Interviewer: The target is a PAAR repeat-containing protein from Burkholderia: MSSAFIREGDTTSHGGRVLACTSTNIVFGKPLALEGDMVSCPKCGGVYPIVGVRVRSMTFGGRAVATDGDKTACGATLIASQGMATVEPTSGAGGSVGAGKSVVSQTIARACP

The starting nanobody is: EVQLVESGGGLVQPGRSLTLSCAASGFISIYDPMGWYRQAPGKQRELVALILRRWTDYADSVKGRFTISRDNAKNSIYLQMNSLRPEDTALYYCAKHTTTITGTTIHFYTYWGQGTQVTVSS

Predicted starting complex, target first:
């Protein structure tokens, strides 16, 4: 099932928003978000990276794209503001995309107090 | 190592204004969020304002009264605090948030200043 791209300015279940995206890839006028991009969180009182990415078939610079439902380090759920631009979980094209350990699965940081 | 030094705190009457400054030493990427946090006695440290490139964000309790700004040439951020209230009394901290990737692991770290006291009382 395809997953919608998260973009700069998208919101979270904690009332936060994606602050800056390092990607130069534009989806409907906004940069798409990658794992490691920063997200504000008013509930937890800080800034937390995107860490809980579920789709690893598309990467830029070794960082997977963030999609609707992915998580931040404080546990907030990312909410896509559009549903037209999506990515498939796998390309089926011989596994060259996301080869090896391209997925970030850990957070080592000072957490929300 | 990044060091953050706050200044501009003090004792002021309600309704007055203060400007806090935070000077950073070392290289500061424009892609690292910076911000102001505050902690009143007996309370948790709370986020007051954030700035990243052109984006700013504020706690609801300070919107319309406080303005964060950044001077990249001086490696500094500022907090303009207008219409101060007694509930704004706190120790104010400058912070810089940094993410680095080592292999498949994201490291998330925050650099903190020492804080500058703001006291609002009649």
């Amino acid at each position: 099932m395809s997953s919608a791209f998260i973009r700069e300015g998208d919101t979270t279940s904690h009332g936060g928003r994606v602050l800056a995206c390092t990607s130069t890839n534009i989806v409907f006028g906004k940069p798409l978000a990658l794992e490691g991009d920063m997200v504000s969180c008013p509930k937890c009182g800080g800034v937390y990276p995107i860490v809980g990415v579920r789709v690893r078939s598309m990467t830029f610079g070794g960082r997977a794209v963030a999609t609707d439902g992915d998580k931040t380090a404080c546990g907030a759920t990312l909410i896509a503001s559009q549903g037209m631009a999506t990515v498939e979980p796998t390309s089926g094209a011989g596994g060259s995309v996301g080869a090896g350990k391209s997925v970030v699965s850990q957070t080592i940081a000072r957490a929300c107090p | 190592e990044v060091q953050l030094v706050e200044s501009g705190g003090g004792l002021v009457q309600p309704g007055r204004s203060l400007t806090l400054s935070c000077a950073a030493s070392g290289f500061i990427s424009i892609y690292d969020p910076m911000g102001w946090y505050r902690q009143a006695p007996g309370k948790q440290r709370e986020l007051v304002a954030l700035i990243l490139r052109r984006w700013t964000d504020y706690a609801d309790s300070v919107k319309g009264r406080f303005t964060i700004s950044r001077d990249n040439a001086k490696n500094s951020i500022y907090l303009q605090m207008n219409s101060l209230r007694p509930e704004d009394t706190a120790l104010y901290y400058c912070a810089k948030h940094t993410t680095t990737i080592t292999g498949t692991t994201i490291h998330f770290y925050t650099y903190w200043g020492q804080g500058t006291q703001v006291t609002v009382s009649s």

Designer: All the structures and outcomes here come from computation, and none from experiment.

Interviewer: Numbering each chain sequentially, Thr99 in the binder's CDR3 loop rests against target Met38. Is predicted binding improved by asparagine in place of Thr99?

Designer: It appears not; little changes. Asparagine keeps that contact and adds a hydrogen bond to the backbone of target Gly36, which may only repay the cost of shedding water. The starting design remains the template, the best so far, on which each candidate is built.

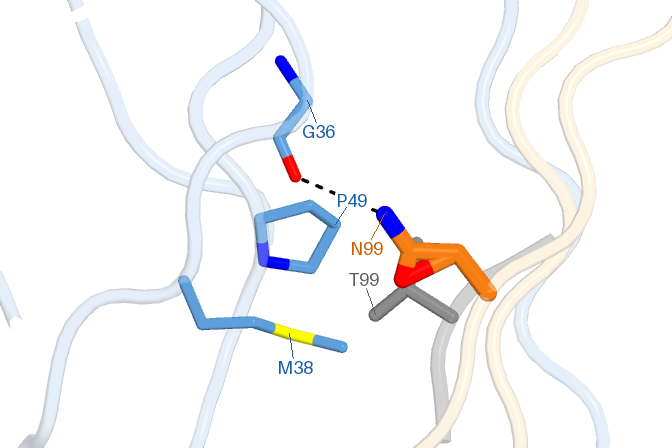
Asparagine (orange) in place of binder Thr99 (gray), with target Gly36, Met38 and Pro49 in blue. Each close-up shows one of several predicted models, with close polar atoms joined by dashes; the discussion ignores those that don't recur across predictions.

Interviewer: Binder Thr110, in CDR3, has no lasting target contact. Where does glutamine in place of Thr110 stand relative to the template?

Designer: Behind it in predicted binding. The candidate cannot be placed reliably on the target, and the contacts don't explain the loss.

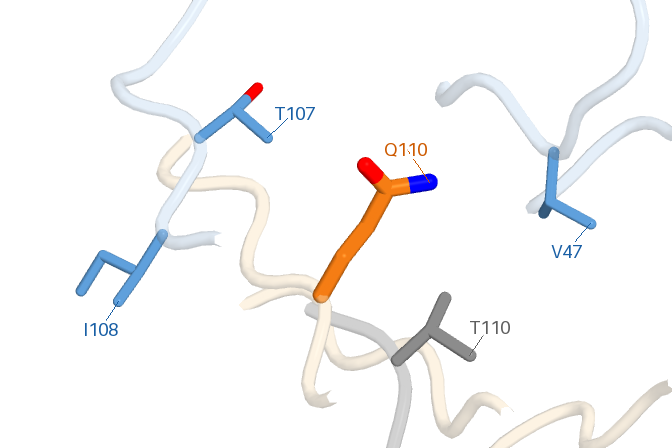
Glutamine in place of binder Thr110, with target Val47, Thr107 and Ile108.

Interviewer: Phe108 in CDR3 lies against target Tyr48, Pro49 and Ala109. Does a candidate with alanine in place of Phe108 retain less predicted affinity?

Designer: Yes, it retains less, and its placement is uncertain. Alanine removes the whole ring, which may help steady this template on the target.

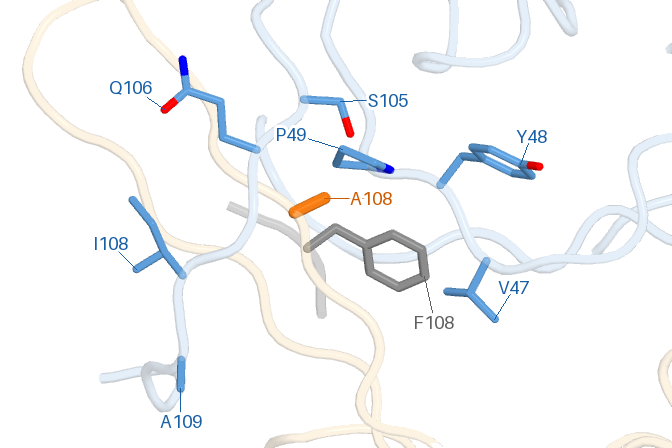
Alanine in place of binder Phe108, with target Tyr48, Pro49 and Ala109.

Interviewer: Is the binder improved by valine in place of Phe108, at that same patch?

Designer: It appears not; predicted binding worsens, with no dependable arrangement of the complex. Valine is hydrophobic but shorter, and perhaps cannot cover the ring's contacts as this template sits.

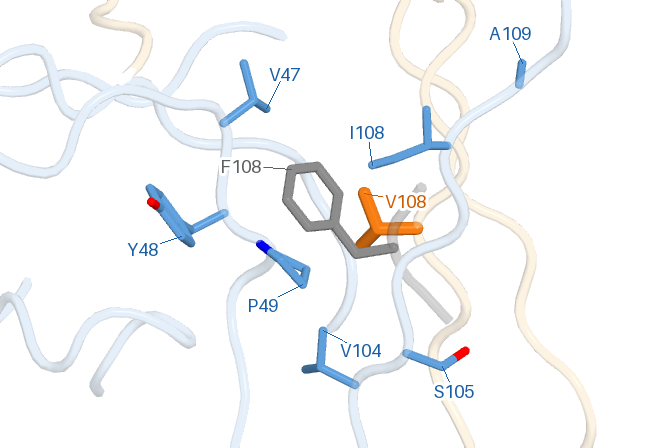
Valine in place of binder Phe108, with target Tyr48, Pro49 and Ala109.

Interviewer: Asp57 in the binder's CDR2 grazes target Arg17 and Ser40. Where does tryptophan in place of Asp57 stand?

Designer: Behind the template, by prediction, with no trustworthy contacts to read. Losing a negative charge near the arginine could hurt, as could the added bulk.

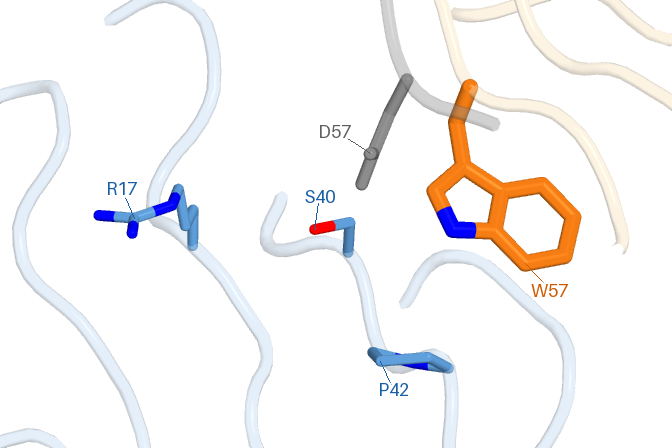
Tryptophan in place of binder Asp57, with target Arg17, Ser40 and Pro42.

Interviewer: Does proline in place of Phe108, the binder's ring beside target Tyr48 and Pro49, leave less predicted affinity?

Designer: Yes, less, and the binder's position is unresolved. Proline removes both the aromatic ring and the backbone NH, and either might matter in this template.

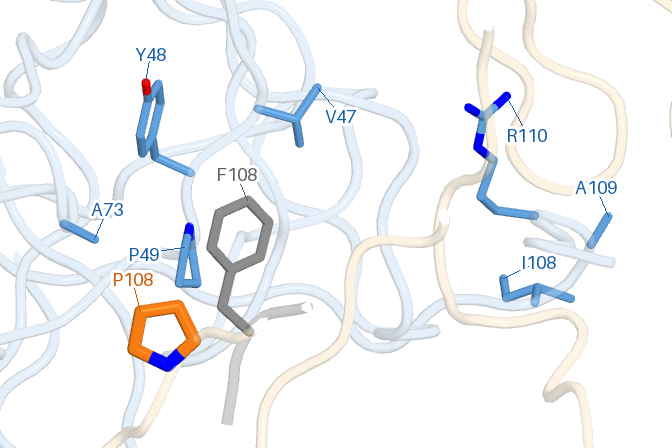
Proline in place of binder Phe108, with target Tyr48, Pro49 and Ala109.

Interviewer: Is the binder improved by threonine in place of Phe108, facing those same residues?

Designer: It appears not; modelled binding weakens, and no clear fit emerges. A small polar side chain is probably a poor substitute on that largely nonpolar surface.

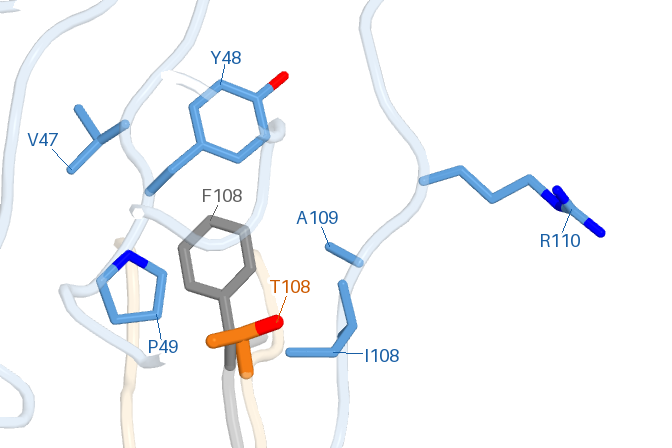
Threonine in place of binder Phe108, with target Tyr48, Pro49 and Ala109.

Interviewer: Trp55 in CDR2 lies against target Glu8 and Arg17, and hydrogen-bonds to that glutamate. Where does glutamate in place of Trp55 rank?

Designer: Behind the template in predicted binding, without a reliable placement. The swap removes a broad ring and a hydrogen-bond donor, and the new charge may repel target Glu8.

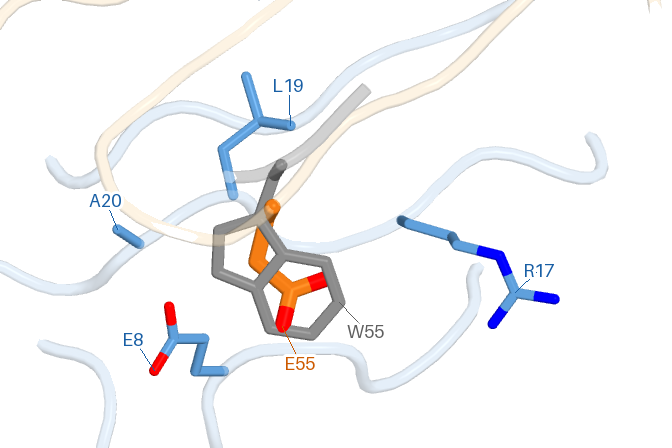
Glutamate in place of binder Trp55, with target Glu8, Arg17 and Leu19.

Interviewer: Does asparagine in place of binder Asp57, which brushes target Arg17 and Ser40, leave less predicted affinity?

Designer: Yes, it leaves less, and the complex is poorly defined. Asparagine is about the same size but neutral, so this result and tryptophan's together suggest that the charge matters.

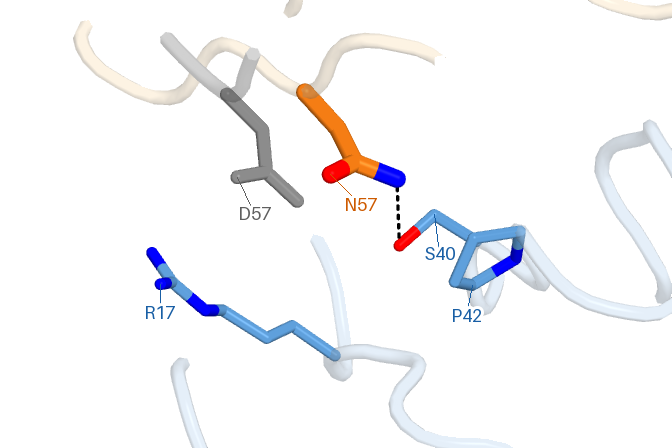
Asparagine in place of binder Asp57, with target Arg17, Ser40 and Pro42.

Interviewer: Ile106 in CDR3 nestles against target Glu35, Pro49 and Val51. Is the binder improved by tyrosine in place of Ile106?

Designer: It appears not; computed binding worsens. The new contacts are uncertain, but the longer, rigid ring may not fit where isoleucine does.

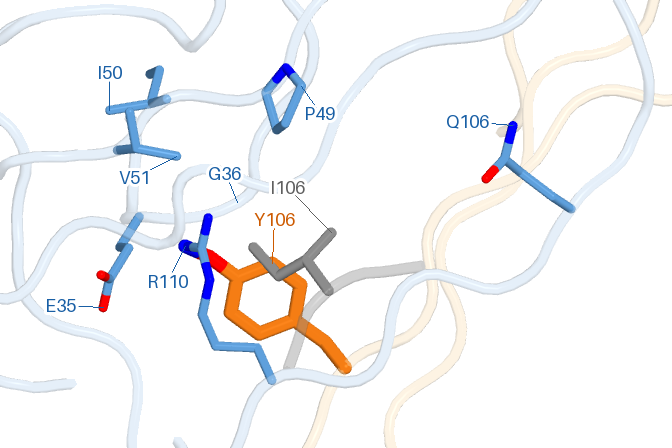
Tyrosine in place of binder Ile106, with target Glu35, Pro49 and Val51.

Interviewer: Thr104 in CDR3 only skims target Lys101, Ser102 and Val103. Where does glycine in place of Thr104 stand?

Designer: Level with the template in predicted binding. Glycine makes no persistent contact, so those light touches probably contribute little. The starting design is still the template.

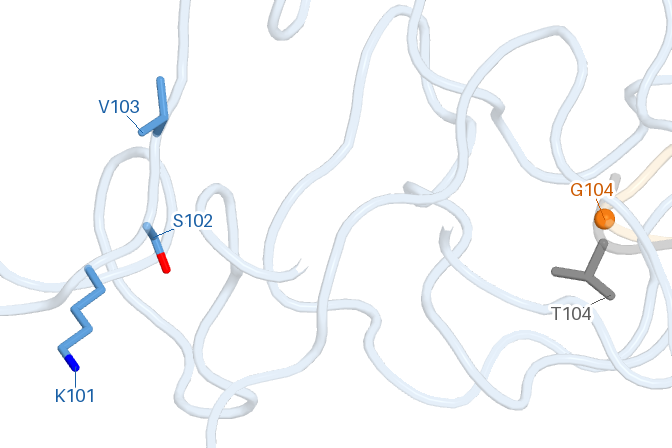
Glycine in place of binder Thr104, with target Lys101, Ser102 and Val103.

Interviewer: Does glutamate in place of binder Phe108, against target Tyr48, Pro49 and Ala109, leave less predicted affinity?

Designer: Yes, less, with no convincing fit. Burying a charge against those side chains is likely to be costly.

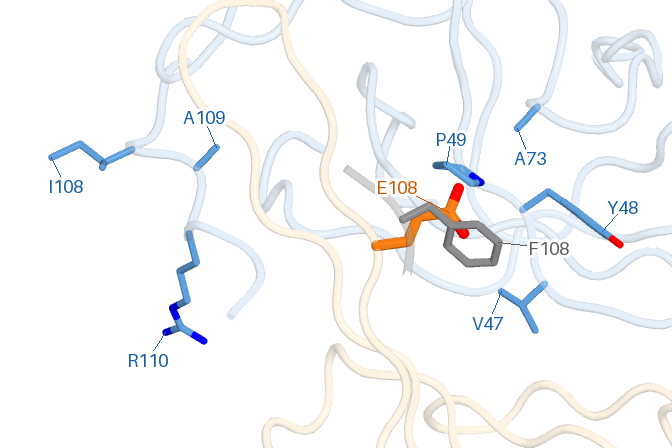
Glutamate in place of binder Phe108, with target Tyr48, Pro49 and Ala109.

Interviewer: Leu52 in CDR2 sits on Leu19 and Ala20, in a target strand. Is the binder improved by serine in place of Leu52?

Designer: It appears so; predicted binding strengthens. Serine still touches target Leu19 and now hydrogen-bonds to its backbone. A small hydroxyl probably suits this strand because it can satisfy a backbone group that leucine's side chain cannot. Elsewhere, binder Phe108 loses contact with target Tyr48. This candidate becomes the template.

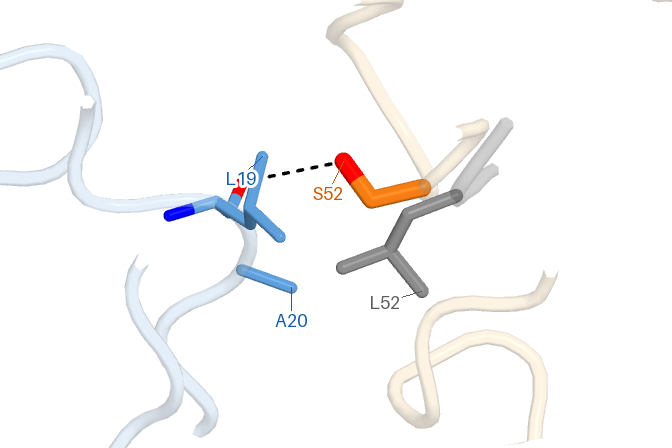
Serine in place of binder Leu52, with target Leu19 and Ala20.

Interviewer: In this template, binder Phe108 touches target Pro49 and Val104. Where does valine in place of Phe108 stand now?

Designer: Far ahead in predicted binding. Valine keeps the Pro49 contact, and its backbone hydrogen-bonds to the backbones of target Val104 and Gln106. Binder Leu50 gains contact with target Leu19, binder Trp55 a hydrogen bond to target Glu8, and binder Asp57 contact with target Pro42. Meanwhile, Asp57 loses a salt bridge to target Arg17, and framework Tyr37 leaves target Gly46.

Valine favors an extended backbone, which may encourage the pairing. The same swap is unfavorable alongside binder Leu52, so Ser52 seems to change what fits here. Both swaps carry forward.

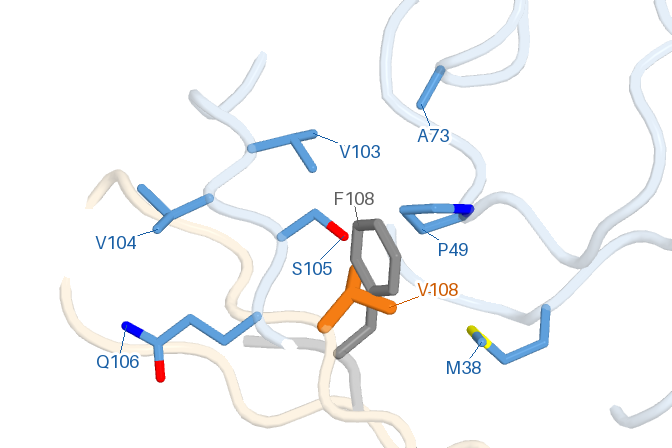
Valine in place of binder Phe108, with target Pro49, Val104 and Gln106.

Interviewer: Pro33 in the binder's CDR1 meets target Leu19 and Met38. Does a candidate with valine in place of Pro33 retain less predicted affinity?

Designer: No, it holds more. Valine touches the same two residues, but CDR3 contacts shift. Binder Thr99 and Ile106 reach target Gly36, and binder Val108 takes over from Thr99 on target Met38. Binder Ile101 and Gly103 let go of target Lys101. Releasing proline's backbone constraint may allow the loops to settle better. Val33 joins the template.

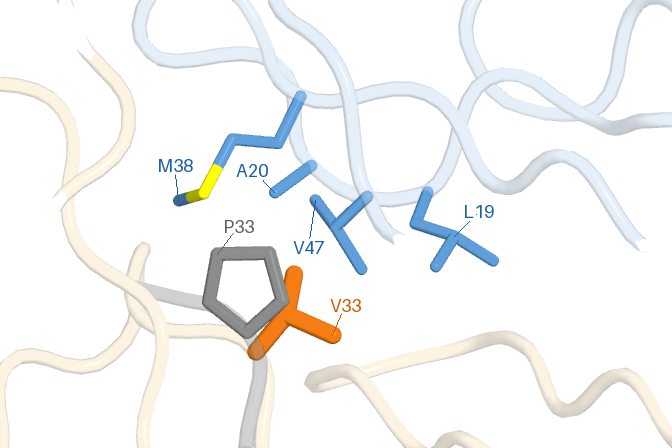
Valine in place of binder Pro33, with target Leu19 and Met38.

Interviewer: Binder Thr104 now just brushes target Val103. Is this template improved by glycine in place of Thr104?

Designer: It appears not; predicted binding is about the same. Glycine again has no stable contact, and binder Ile106 slips off target Pro49. The threonine side chain seems dispensable, but the template keeps it.

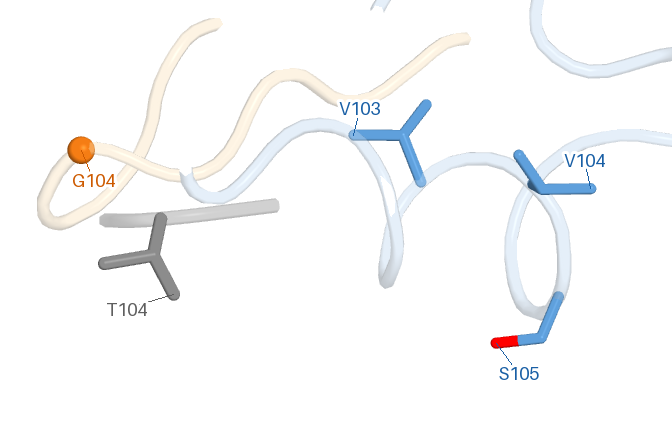
Glycine in place of binder Thr104, with target Val103, Val104 and Ser105.

Interviewer: Binder Thr99 now touches target Gly36 and hydrogen-bonds to its backbone. Where does serine in place of Thr99 stand?

Designer: Level with the template, by prediction, so it isn't kept. Serine preserves the bond and touches target Met38, while binder Val108 loses that methionine and binder Trp55 loses target Leu19. The shared hydroxyl probably lets either residue serve.

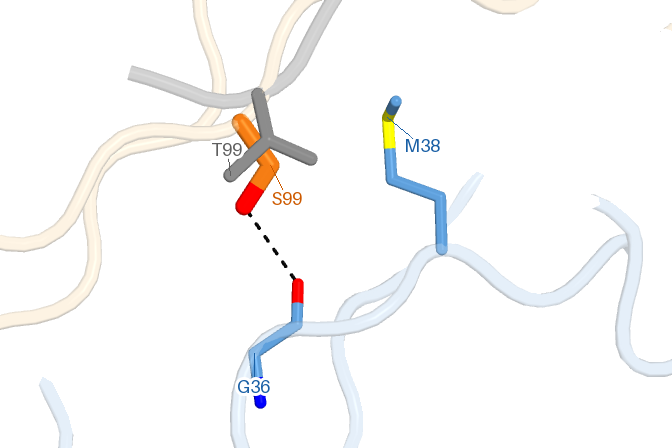
Serine in place of binder Thr99, with target Gly36 and Met38.

Interviewer: Thr98 in CDR3 has only a glancing contact with target Met38. Does lysine in place of Thr98 leave less predicted affinity?

Designer: No, about the same. Lysine's contact is equally faint, which suggests that this side chain has little role at the interface. Thr98 stays.

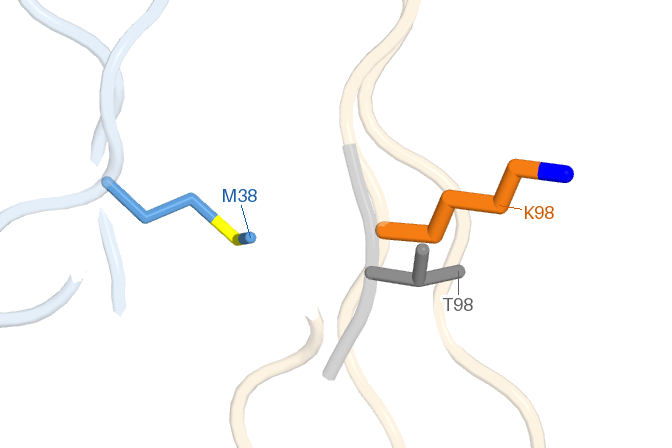
Lysine in place of binder Thr98, with target Met38.

Interviewer: Binder Val108 rests on target Met38 and Pro49. Is the binder improved by proline in place of Val108?

Designer: It appears not; predicted binding hardly moves. Proline keeps only the Pro49 contact, and binder Thr99 loses both its bond and its contact with target Gly36. A compact nonpolar residue seems sufficient in this setting, even without a backbone NH. The template keeps valine.

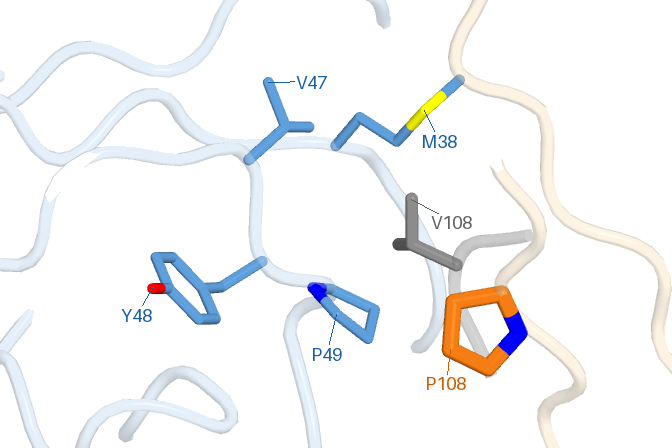
Proline in place of binder Val108, with target Met38 and Pro49.

Interviewer: Which candidate stands as the best overall?

Designer: The one with valine in place of Pro33, serine in place of Leu52 and valine in place of Phe108. Its predicted binding is far better than the starting design's, and its interface is modelled with confidence.

Its sequence is: EVQLVESGGGLVQPGRSLTLSCAASGFISIYDVMGWYRQAPGKQRELVALISRRWTDYADSVKGRFTISRDNAKNSIYLQMNSLRPEDTALYYCAKHTTTITGTTIHVYTYWGQGTQVTVSS

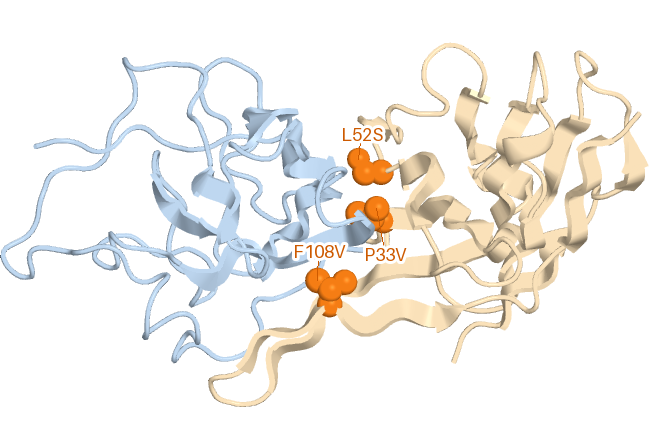
The whole final complex, with the target pale blue, the binder pale orange, and binder Val33, Ser52 and Val108 as orange spheres.

Interviewer: What does this target want from a binder?

Designer: The predictions favor compact nonpolar side chains over the target's strands. Binder Val33 covers target Leu19 and Met38, binder Leu50 meets target Leu19 and Val47, and binder Ile106 and Val108 share target Pro49. Position 108 depends on context: phenylalanine beats every alternative tried with Leu52, valine is far better with Ser52, and proline matches valine in the final setting.

Around those contacts, they favor polar groups with partners. Binder Ser52 bonds to the backbone of target Leu19, and threonine or serine at binder position 99 bonds to that of target Gly36. Binder Trp55 offers its ring and a hydrogen bond to target Glu8, and binder Asp57 bonds to target Ser40. Binder Arg54 forms a salt bridge with target Glu8, though, like Leu50, it is never varied.

Binder positions 98 and 104 tolerate the swaps tried, without gain. Judging from the starting template, the predictions argue against glutamate at binder position 55 or 108, tyrosine at 106, glutamine at 110, and giving up the negative charge at 57. They also favor revisiting a rejected swap once another part of the interface changes.